The target was a CYTH domain-containing protein from Cyanobacteriota, or possibly one domain of it.

Target sequence: MLITHELRWFHPGTIPEDIQIWFQQHCLNDQSQLPEDREDMYLYVPDSDFLGIKLRQGRLEIKWRKAELGVIDLGERVAGKAEKWGKWSCSDTTGESFLPTTVVGISSWVSIRKVRSLQNYQILSDFSVKPVAADESINNGCSVEITQLLVQDHAWWSLALEANGEDEQLAANLQATANWVFRTYQGAKLLAANSYAYPHWLGLVCSD

Starting minibinder sequence: MSKQEKIKQEVIDLIMEFLYLIIRKRYKKLEKKMKKTSSDEERERLKKNFFDYAKRKYEEFEAIKKILKQ

Here is the predicted structure of the unmutated complex.
């Protein structure tokens, strides 16, 4: 099982061009890196924003919110709600045909198409932030991602940071990476009111 | 049972269904490998690796079940 500290924002529409350029120029180390295009199936659980269930090509992932960590202020343009999450996942390369038919009644699977650009950072002992290759494993670091979303024919986009490492390092890893990433941010304000995880966001999208 | 407890039980049932399918698929792969090998030592190694895997998945399931029921 894995524990993370996370910041995430959601906004309707397509990624604004200036924010997309900022991410490409200031966050991505490898300018030749292509975005990842995937379809995830999320189980929408009404009135349950602390629990995320995702299925992707034979991988089942369960996330649960362990704590709300409060608002992090990251300058004039950025504030977000930090959260602590637990994650369990299990995969089988032949599990791509798995369709859960035994879950009855109060929930539904929602298809979300994602086009994601991701940069991983290693956090050094002096808290400096070093970009690392996309295929390099991180044992004390943080990722940053920007994602174009399509859900029920509506476009949304998200920006997120996910810190990993030893439990006592998670807050510092998230803070150091967020300070680094947003030092050059000049886009539209990222507000705490728009900061939450996928389970909460699914409630907003699906509650029509 | 409360609405929250019912949701948690549905998630537990989902996890168990997924694990059952994965373990069953892995067992069928074990059977095929055991038919192809002539070594009794290799057969016992394959069996041990499978049972160790299944035990780890059972322990993971019990841990996530506890977390969800808190």
């Amino acid at each position: 099982m894995l524990i993370t500290h996370e910041l995430r924002w959601f906004h309707p529409g397509t990624i604004p061009e200036d924010i997309q350029i900022w991410f490409q120029q200031h966050c991505l180390n490898d300018q030749s890196q292509l975005p990842e295009d995937r379809e995830d199936m999320y189980l929408y659980v009404p009135d349950s924003d602390f629990l995320g269930i995702k299925l992707r090509q034979g991988r089942l992932e369960i996330k649960w919110r362990k704590a709300e960590l409060g608002v992090i202020d990251l300058g004039e343009r950025v504030a977000g709600k930090a959260e602590k999450w637990g994650k369990w996942s299990c995969s089988d390369t032949t599990g791509e045909s798995f369709l859960p038919t035994t879950v009855v009644g109060i929930s539904s699977w929602v298809s979300i198409r994602k086009v994601r650009s991701l940069q991983n950072y290693q956090i050094l002992s002096d808290f400096s932030v070093k970009p690392v290759a996309a295929d390099e494993s991180i044992n004390n670091g943080c990722s940053v991602e920007i994602t174009q979303l399509l859900v029920q024919d509506h476009a949304w986009w998200s920006l997120a940071l996910e810190a990993n490492g030893e439990d006592e390092q998670l807050a510092a890893n998230l803070q150091a990476t967020a300070n680094w990433v947003f030092r050059t941010y000049q886009g539209a304000k990222l507000l705490a009111a728009n900061s939450y995880a996928y389970p909460h966001w699914l409630g907003l999208v699906c509650s029509d | 049972m409360s609405k929250q407890e019912k949701i948690k039980q549905e998630v537990i049932d989902l996890i168990m269904e997924f694990l059952y399918l994965i373990i069953r698929k892995r067992y069928k792969k074990l059977e095929k490998k055991m038919k192809k090998t002539s070594s009794d030592e290799e057969r016992e190694r394959l069996k041990k690796n499978f049972f160790d895997y299944a035990k780890r998945k059972y322990e993971e399931f019990e841990a996530i079940k506890k977390i969800l029921k808190q």

All structures and outcomes here were computed, and none was tested experimentally.

## Mutant 1

The binder received E17→Y, F18→M and E60→T. In its first helix, E17 had touched target F98 and hydrogen-bonded to T102, while F18 lay against G58, L60, C90 and F98. In its second, E60 had hydrogen-bonded to target W88.

Predicted affinity turned out far lower than for the starting design. No reliable binding arrangement emerged, and no single substitution could be blamed.

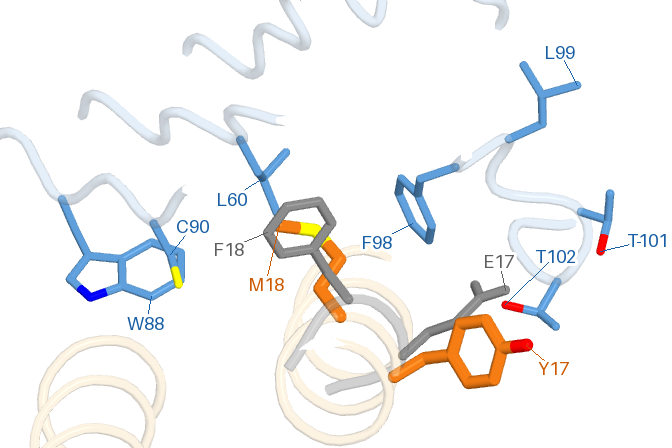
F18→M and E17→Y overlaid on the earlier pose near target L60, F98 and T102, with old side chains gray, new ones orange and target residues blue. Each close-up shows one of several predicted models, with close polar atoms joined by dashes; only those that persist from model to model count as bonds in the text.

## Mutant 2

I15→M replaced a first-helix binder residue resting on target I62 and W88.

Against the starting design, it was predicted to make a poorer binder. Methionine kept both partners, but binder L14 lost target F98 and K25 lost T94, while other contacts formed. The flexible chain may have filled this hydrophobic site less snugly than branched isoleucine.

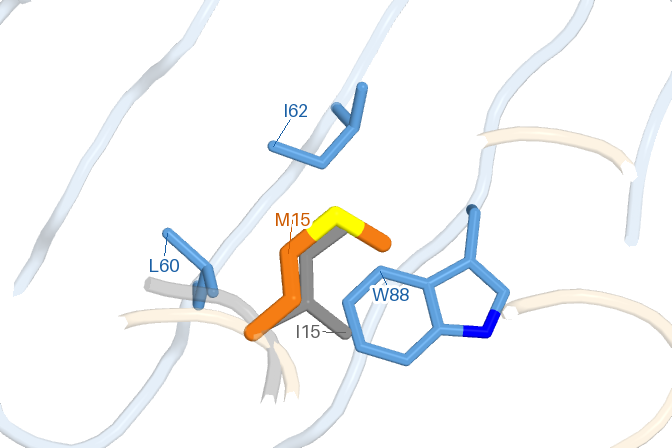
I15→M beside target L60, I62 and W88.

## Mutant 3

This mutant combined K3→E, V11→Y and I64→L. Binder K3 had formed a salt bridge with target D47, V11 had touched I53, and binder I64 had met target W64 and W88.

The trio made the design bind far worse in the prediction, with no dependable placement on the target. Charge repulsion from target D47 and crowding by the tyrosine were plausible but unseparated causes.

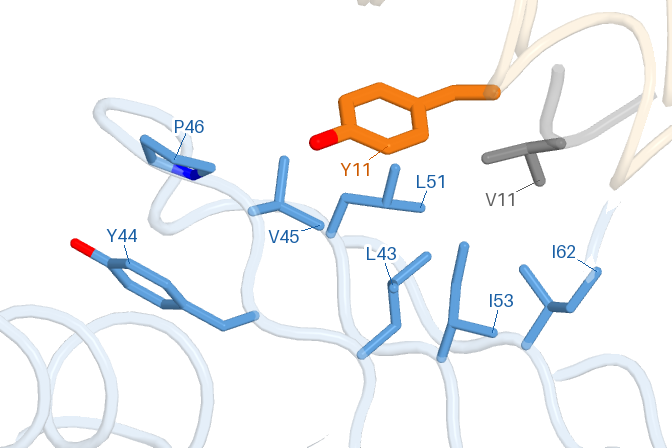
V11→Y among target V45, L51, I53 and I62.

## Mutant 4

I22→L altered a first-helix binder residue that had leaned on target D92.

The computed effect was favorable, and this became the best design so far. Leucine kept target D92 and also reached F98, though binder L14 and E17 lost contact with that ring. Binder E10 gained a hydrogen bond to the target G105 backbone. Branching one carbon farther out probably helped leucine reach the aromatic surface.

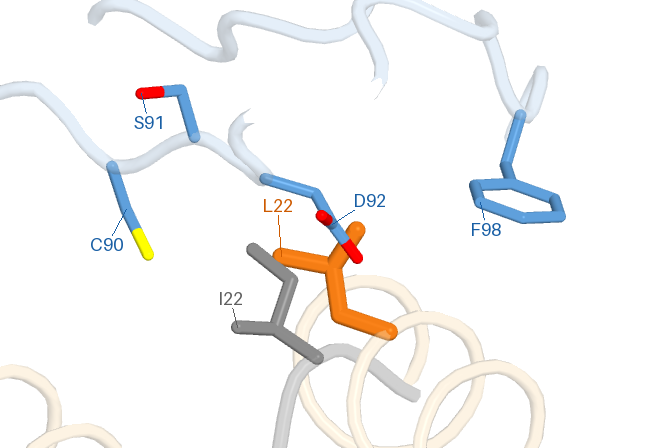
I22→L near target C90, D92 and F98.

## Mutant 5

E60→D shortened the binder glutamate that lay against target W88 and shared a backbone hydrogen bond with it.

With this substitution, binding was predicted to weaken greatly relative to mutant 4. Aspartate still touched target W88, but the bond disappeared and the binder shifted, losing first-helix contacts with target T102 and V104. The shorter acid apparently could not sustain the bond in this arrangement.

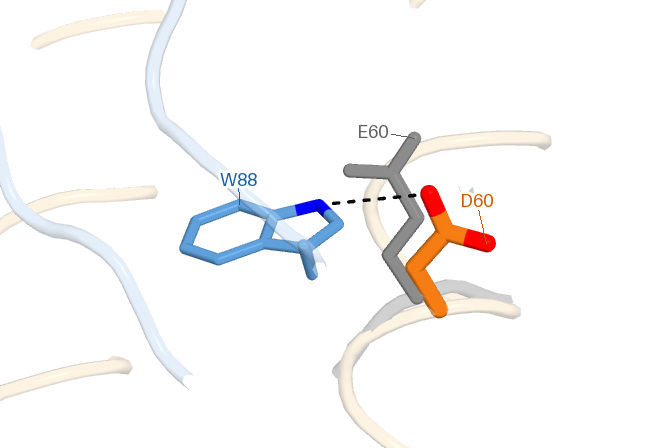
E60→D at target W88, with the earlier binder overlaid on the mutant's pose.

## Mutant 6

Y53→L replaced a tyrosine in the binder's second helix that had hydrogen-bonded to target D92.

Modelled affinity came out lower than for the best design so far. Leucine found no consistent partner, and binder K25 lost target T94 and F98. The tyrosine hydroxyl had probably helped secure this target loop, a role leucine could not fill.

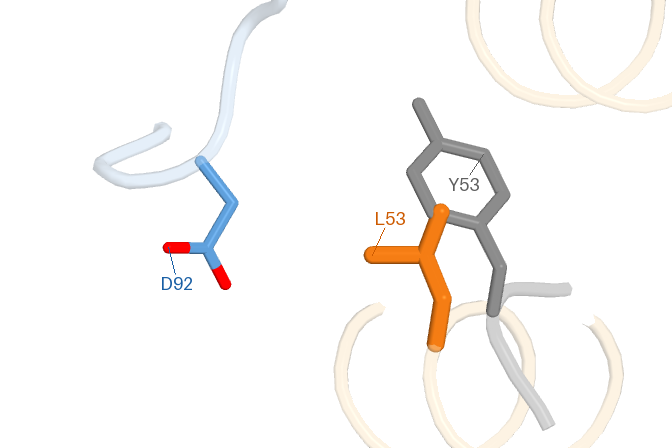
Y53→L next to target D92.

## Mutant 7

D13→Q and L22→Y both fell in the binder's first helix. D13 had only grazed target T102, while L22 had contacted D92 and F98.

Against mutant 4, the pair was predicted to leave a much poorer binder, without a credible bound structure. A tyrosine too bulky for the leucine's site was the likelier cause, though it was not tested alone.

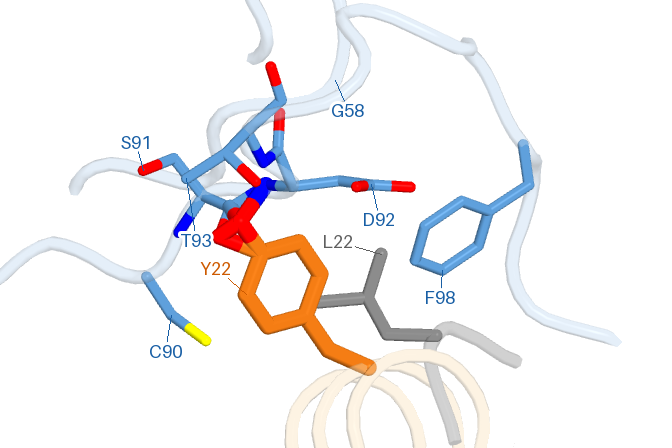
L22→Y amid target G58, C90, D92 and F98.

## Mutant 8

L21→F was paired with R56→E. Binder L21 had rested on target F98, and R56, in the second helix, had lacked a regular partner.

Together they made the design bind better in the model, replacing mutant 4 as the best design so far. F21 spread across target C90, E96, S97 and F98, and E56 touched target M1. The binder shifted, bringing Q4 to target P46, V11 to V45 and D13 to T102. The ring's broader surface may have helped, but the charge reversal could also have contributed.

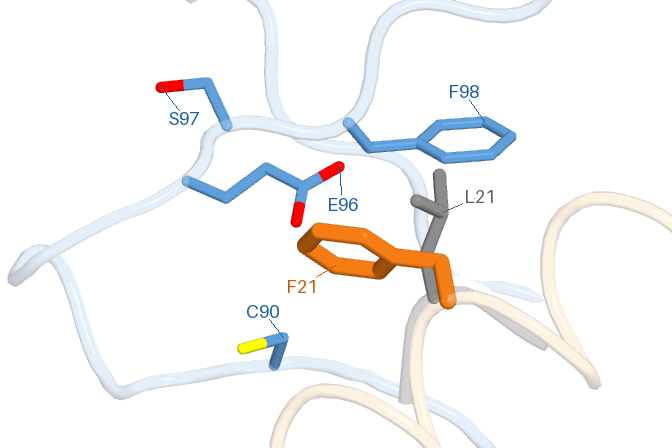
L21→F by target C90, E96, S97 and F98, with the earlier binder overlaid on the mutant's pose.

## Mutant 9

E60→D was tried again, now on mutant 8, where binder E60 had touched target M1, W64 and W88 and hydrogen-bonded to W88.

It had essentially no predicted effect and was not retained. Aspartate lost target M1 but kept the hydrogen bond and added a salt bridge to K66. The contrast with mutant 5 suggested that the length needed depended on how the binder sat.

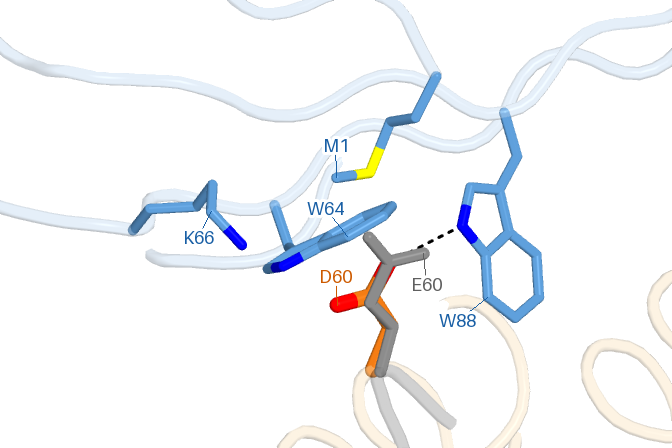
E60→D among target M1, W64, K66 and W88.

## Mutant 10

E17→I and F18→K changed adjacent binder residues. E17 had hydrogen-bonded to target T101 and T102, and F18 had nestled against L60, I62, W88, S89 and F98.

With both introduced, binding was expected to fall far below that of mutant 8. I17 had no lasting contact, and K18 formed a salt bridge with target D92 as the binder moved. A charge was probably unwelcome in the hydrophobic site, although the lost threonine bonds may also have mattered.

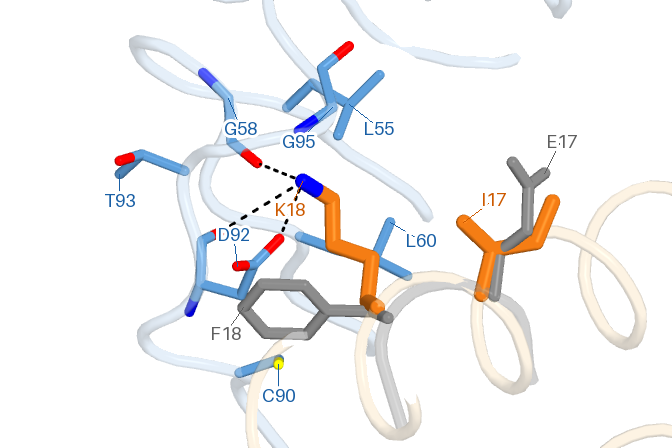
F18→K and E17→I near target G58, L60 and D92, with the earlier binder overlaid on the mutant's pose.

## Mutant 11

This mutant carried L19→Y, K25→R and E56→Y. Binder L19 had touched target W88, K25 had hydrogen-bonded to the backbone of T94 and E96, and E56 had touched M1.

Computed affinity was far lower than for the best design so far. Y19 stayed on target W88, R25 bonded to the T93 and T94 backbone, and Y56 lost M1. The binder shifted away from target V45 and P46, perhaps displaced by one of the larger side chains.

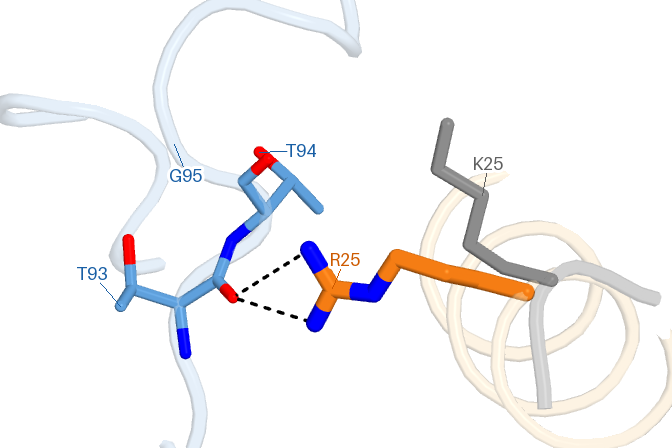
K25→R at target T93, T94 and G95, with the earlier binder overlaid on the mutant's pose.

## Mutant 12

E17→G removed the binder side chain bonded to target T101 and T102. K57→Y and F61→Y changed two second-helix residues bordering target W88.

The predicted result was about as good a binder as mutant 8, which stayed in place. G17 and Y61 made only glancing contacts, while Y57 kept target W88 and hydrogen-bonded to the M1 backbone. Either the threonine bonds were dispensable or gains elsewhere, including salt bridges to target D92 and K66, offset them.

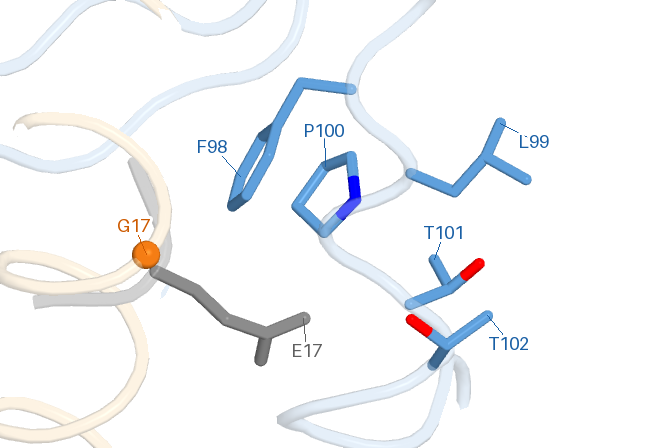
E17→G beside target F98, P100, T101 and T102.

## Mutant 13

F18→L replaced the binder ring lying against target L60, I62, W88, S89 and F98.

It made the design bind far worse than mutant 8 in the prediction. Leucine kept only target I62, W88 and F98, and binder I15 lost I53, I62 and W88. Disturbed packing around I15 may have mattered more than the loss of the ring itself.

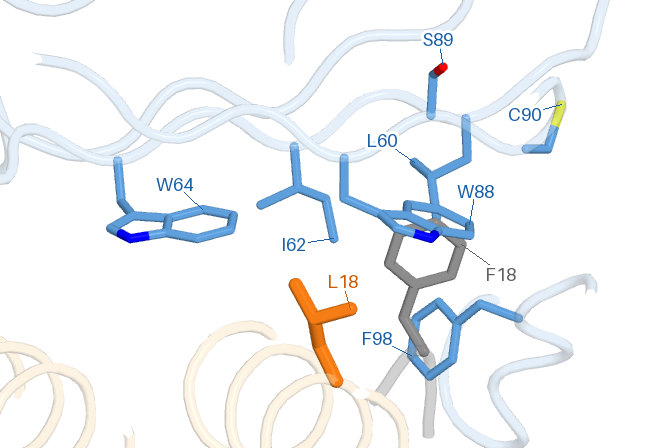
F18→L among target L60, I62, W88 and F98.

## Mutant 14

K25→H accompanied E60→D. Binder K25 had touched target C90 and D92 and bonded to the T94 and E96 backbone, while E60 had bonded to W88.

The modelled effect was neutral, and mutant 8 remained the best design so far. H25 traded the backbone bonds for one to target D92, and D60 kept its bond and again paired with target K66. The exchanges appeared roughly equivalent.

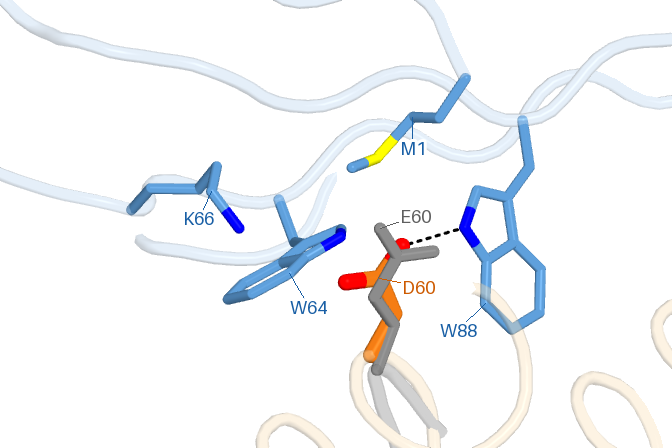
E60→D with target M1, W64, K66 and W88.

## Mutant 15

The binder received E17→P, K25→R and K57→R. E17 had bonded to target T101 and T102, K25 to the T94 and E96 backbone, and K57 had touched W88.

With these substitutions, binding was predicted to weaken relative to mutant 8. P17 kept only target F98, R25 bonded to the S89 backbone, and R57 added M1. Binder L14 lost target F98 and P100, possibly because proline strained the helix, though the arginines could not be ruled out.

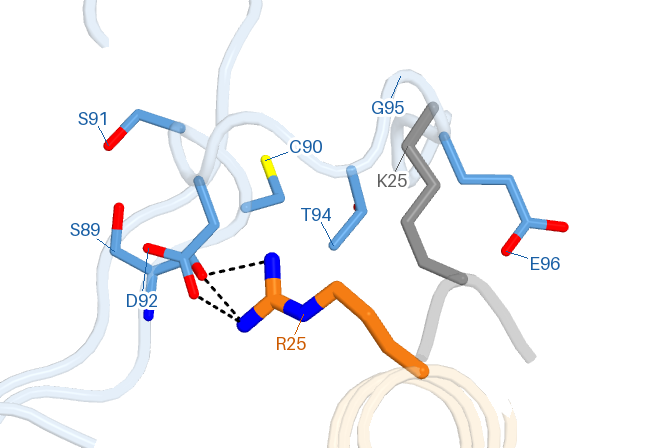
K25→R near target S89, D92, T94 and E96.

## Mutant 16

L19→Y was combined with L22→I. Both binder leucines had touched target W88, and L22 had also met C90.

Predicted affinity ended far below that of the best design so far. Y19 stayed on target W88, but I22 moved to D92 and T94, and the binder left V45 and P46. Either substitution could have been responsible, since one recurred from mutant 11 and the other undid mutant 4.

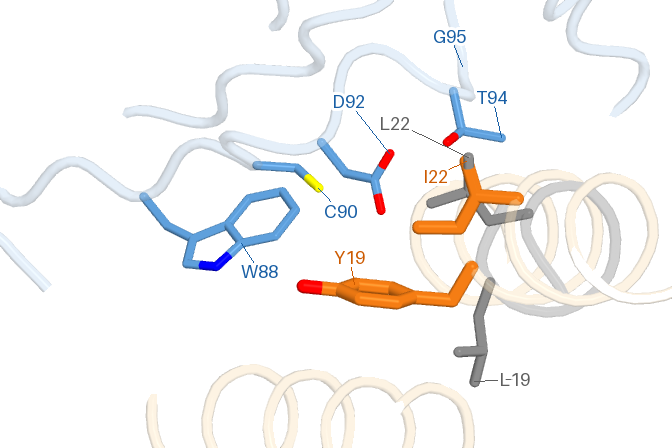
L22→I and L19→Y near target W88, C90 and D92, with the earlier binder overlaid on the mutant's pose.

## Mutant 17

This mutant joined F18→A, K25→H and I67→L. Binder F18 had occupied the site around target L60, I62, W88 and F98, K25 had bonded to the T94 and E96 backbone, and I67, late in the second helix, had touched F50.

Against mutant 8, the combination was predicted to give a better binder, and it was kept. A18 touched only target W88, H25 hydrogen-bonded to T94, and L67 stayed on F50. The contacts did not explain the gain, and no substitution was isolated. Unlike leucine, alanine may have been small enough to leave binder I15 undisturbed.

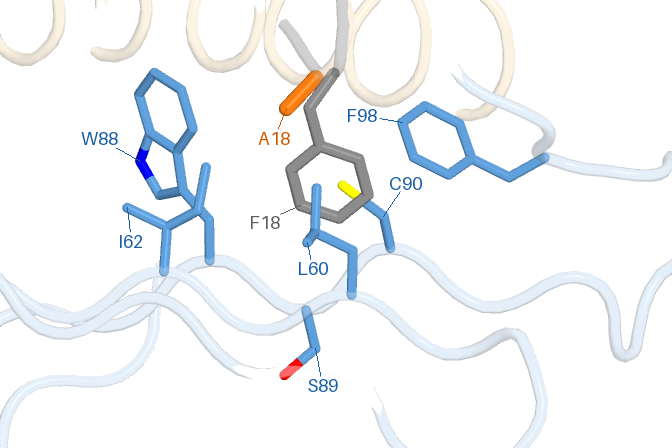
F18→A among target L60, I62, W88 and F98.

## The final design

Mutant 17 was the best overall, with predicted binding far better than at the start. It carried F18→A, L21→F, I22→L, K25→H, R56→E and I67→L.

Final sequence: MSKQEKIKQEVIDLIMEALYFLIRHRYKKLEKKMKKTSSDEERERLKKNFFDYAKEKYEEFEAIKKLLKQ

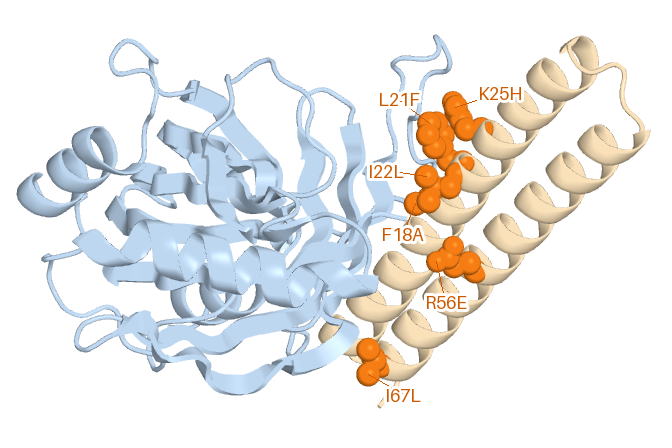
The final complex, with the target pale blue, the binder pale orange and side chains differing from the start as orange spheres.

## What the target wanted

The predictions favored hydrophobic coverage of the target's strands, centered on W88. Binder I15, A18, L19 and L22 met that tryptophan from the first helix, and K57, E60 and F61 from the second. Isoleucine was preferred to methionine at binder position 15, and leucine to isoleucine at 22. F21, which arrived with E56, covered target C90 and F98. Aliphatic V11, L14, I64, L67 and L68 extended the binder's coverage over target V45, W109, W64, F50 and L51.

Polar binder residues suited the edges: H25 at target T94, R24 and K28 at E96, and E17 at T101 and T102, although glycine at 17 was tolerated in one combination. Binder position 60 favored an acid able to hydrogen-bond to target W88, with glutamate safer than aspartate. Tyrosine was preferred to leucine at binder position 53.

Binder position 18 followed no simple size rule: the predictions accepted phenylalanine and, in combination, alanine, but strongly disfavored leucine. They also argued against tyrosine at binder positions 11, 19 or 22, lysine or methionine at 18, proline at 17 and arginine at 25, though each of these was tested only alongside other substitutions.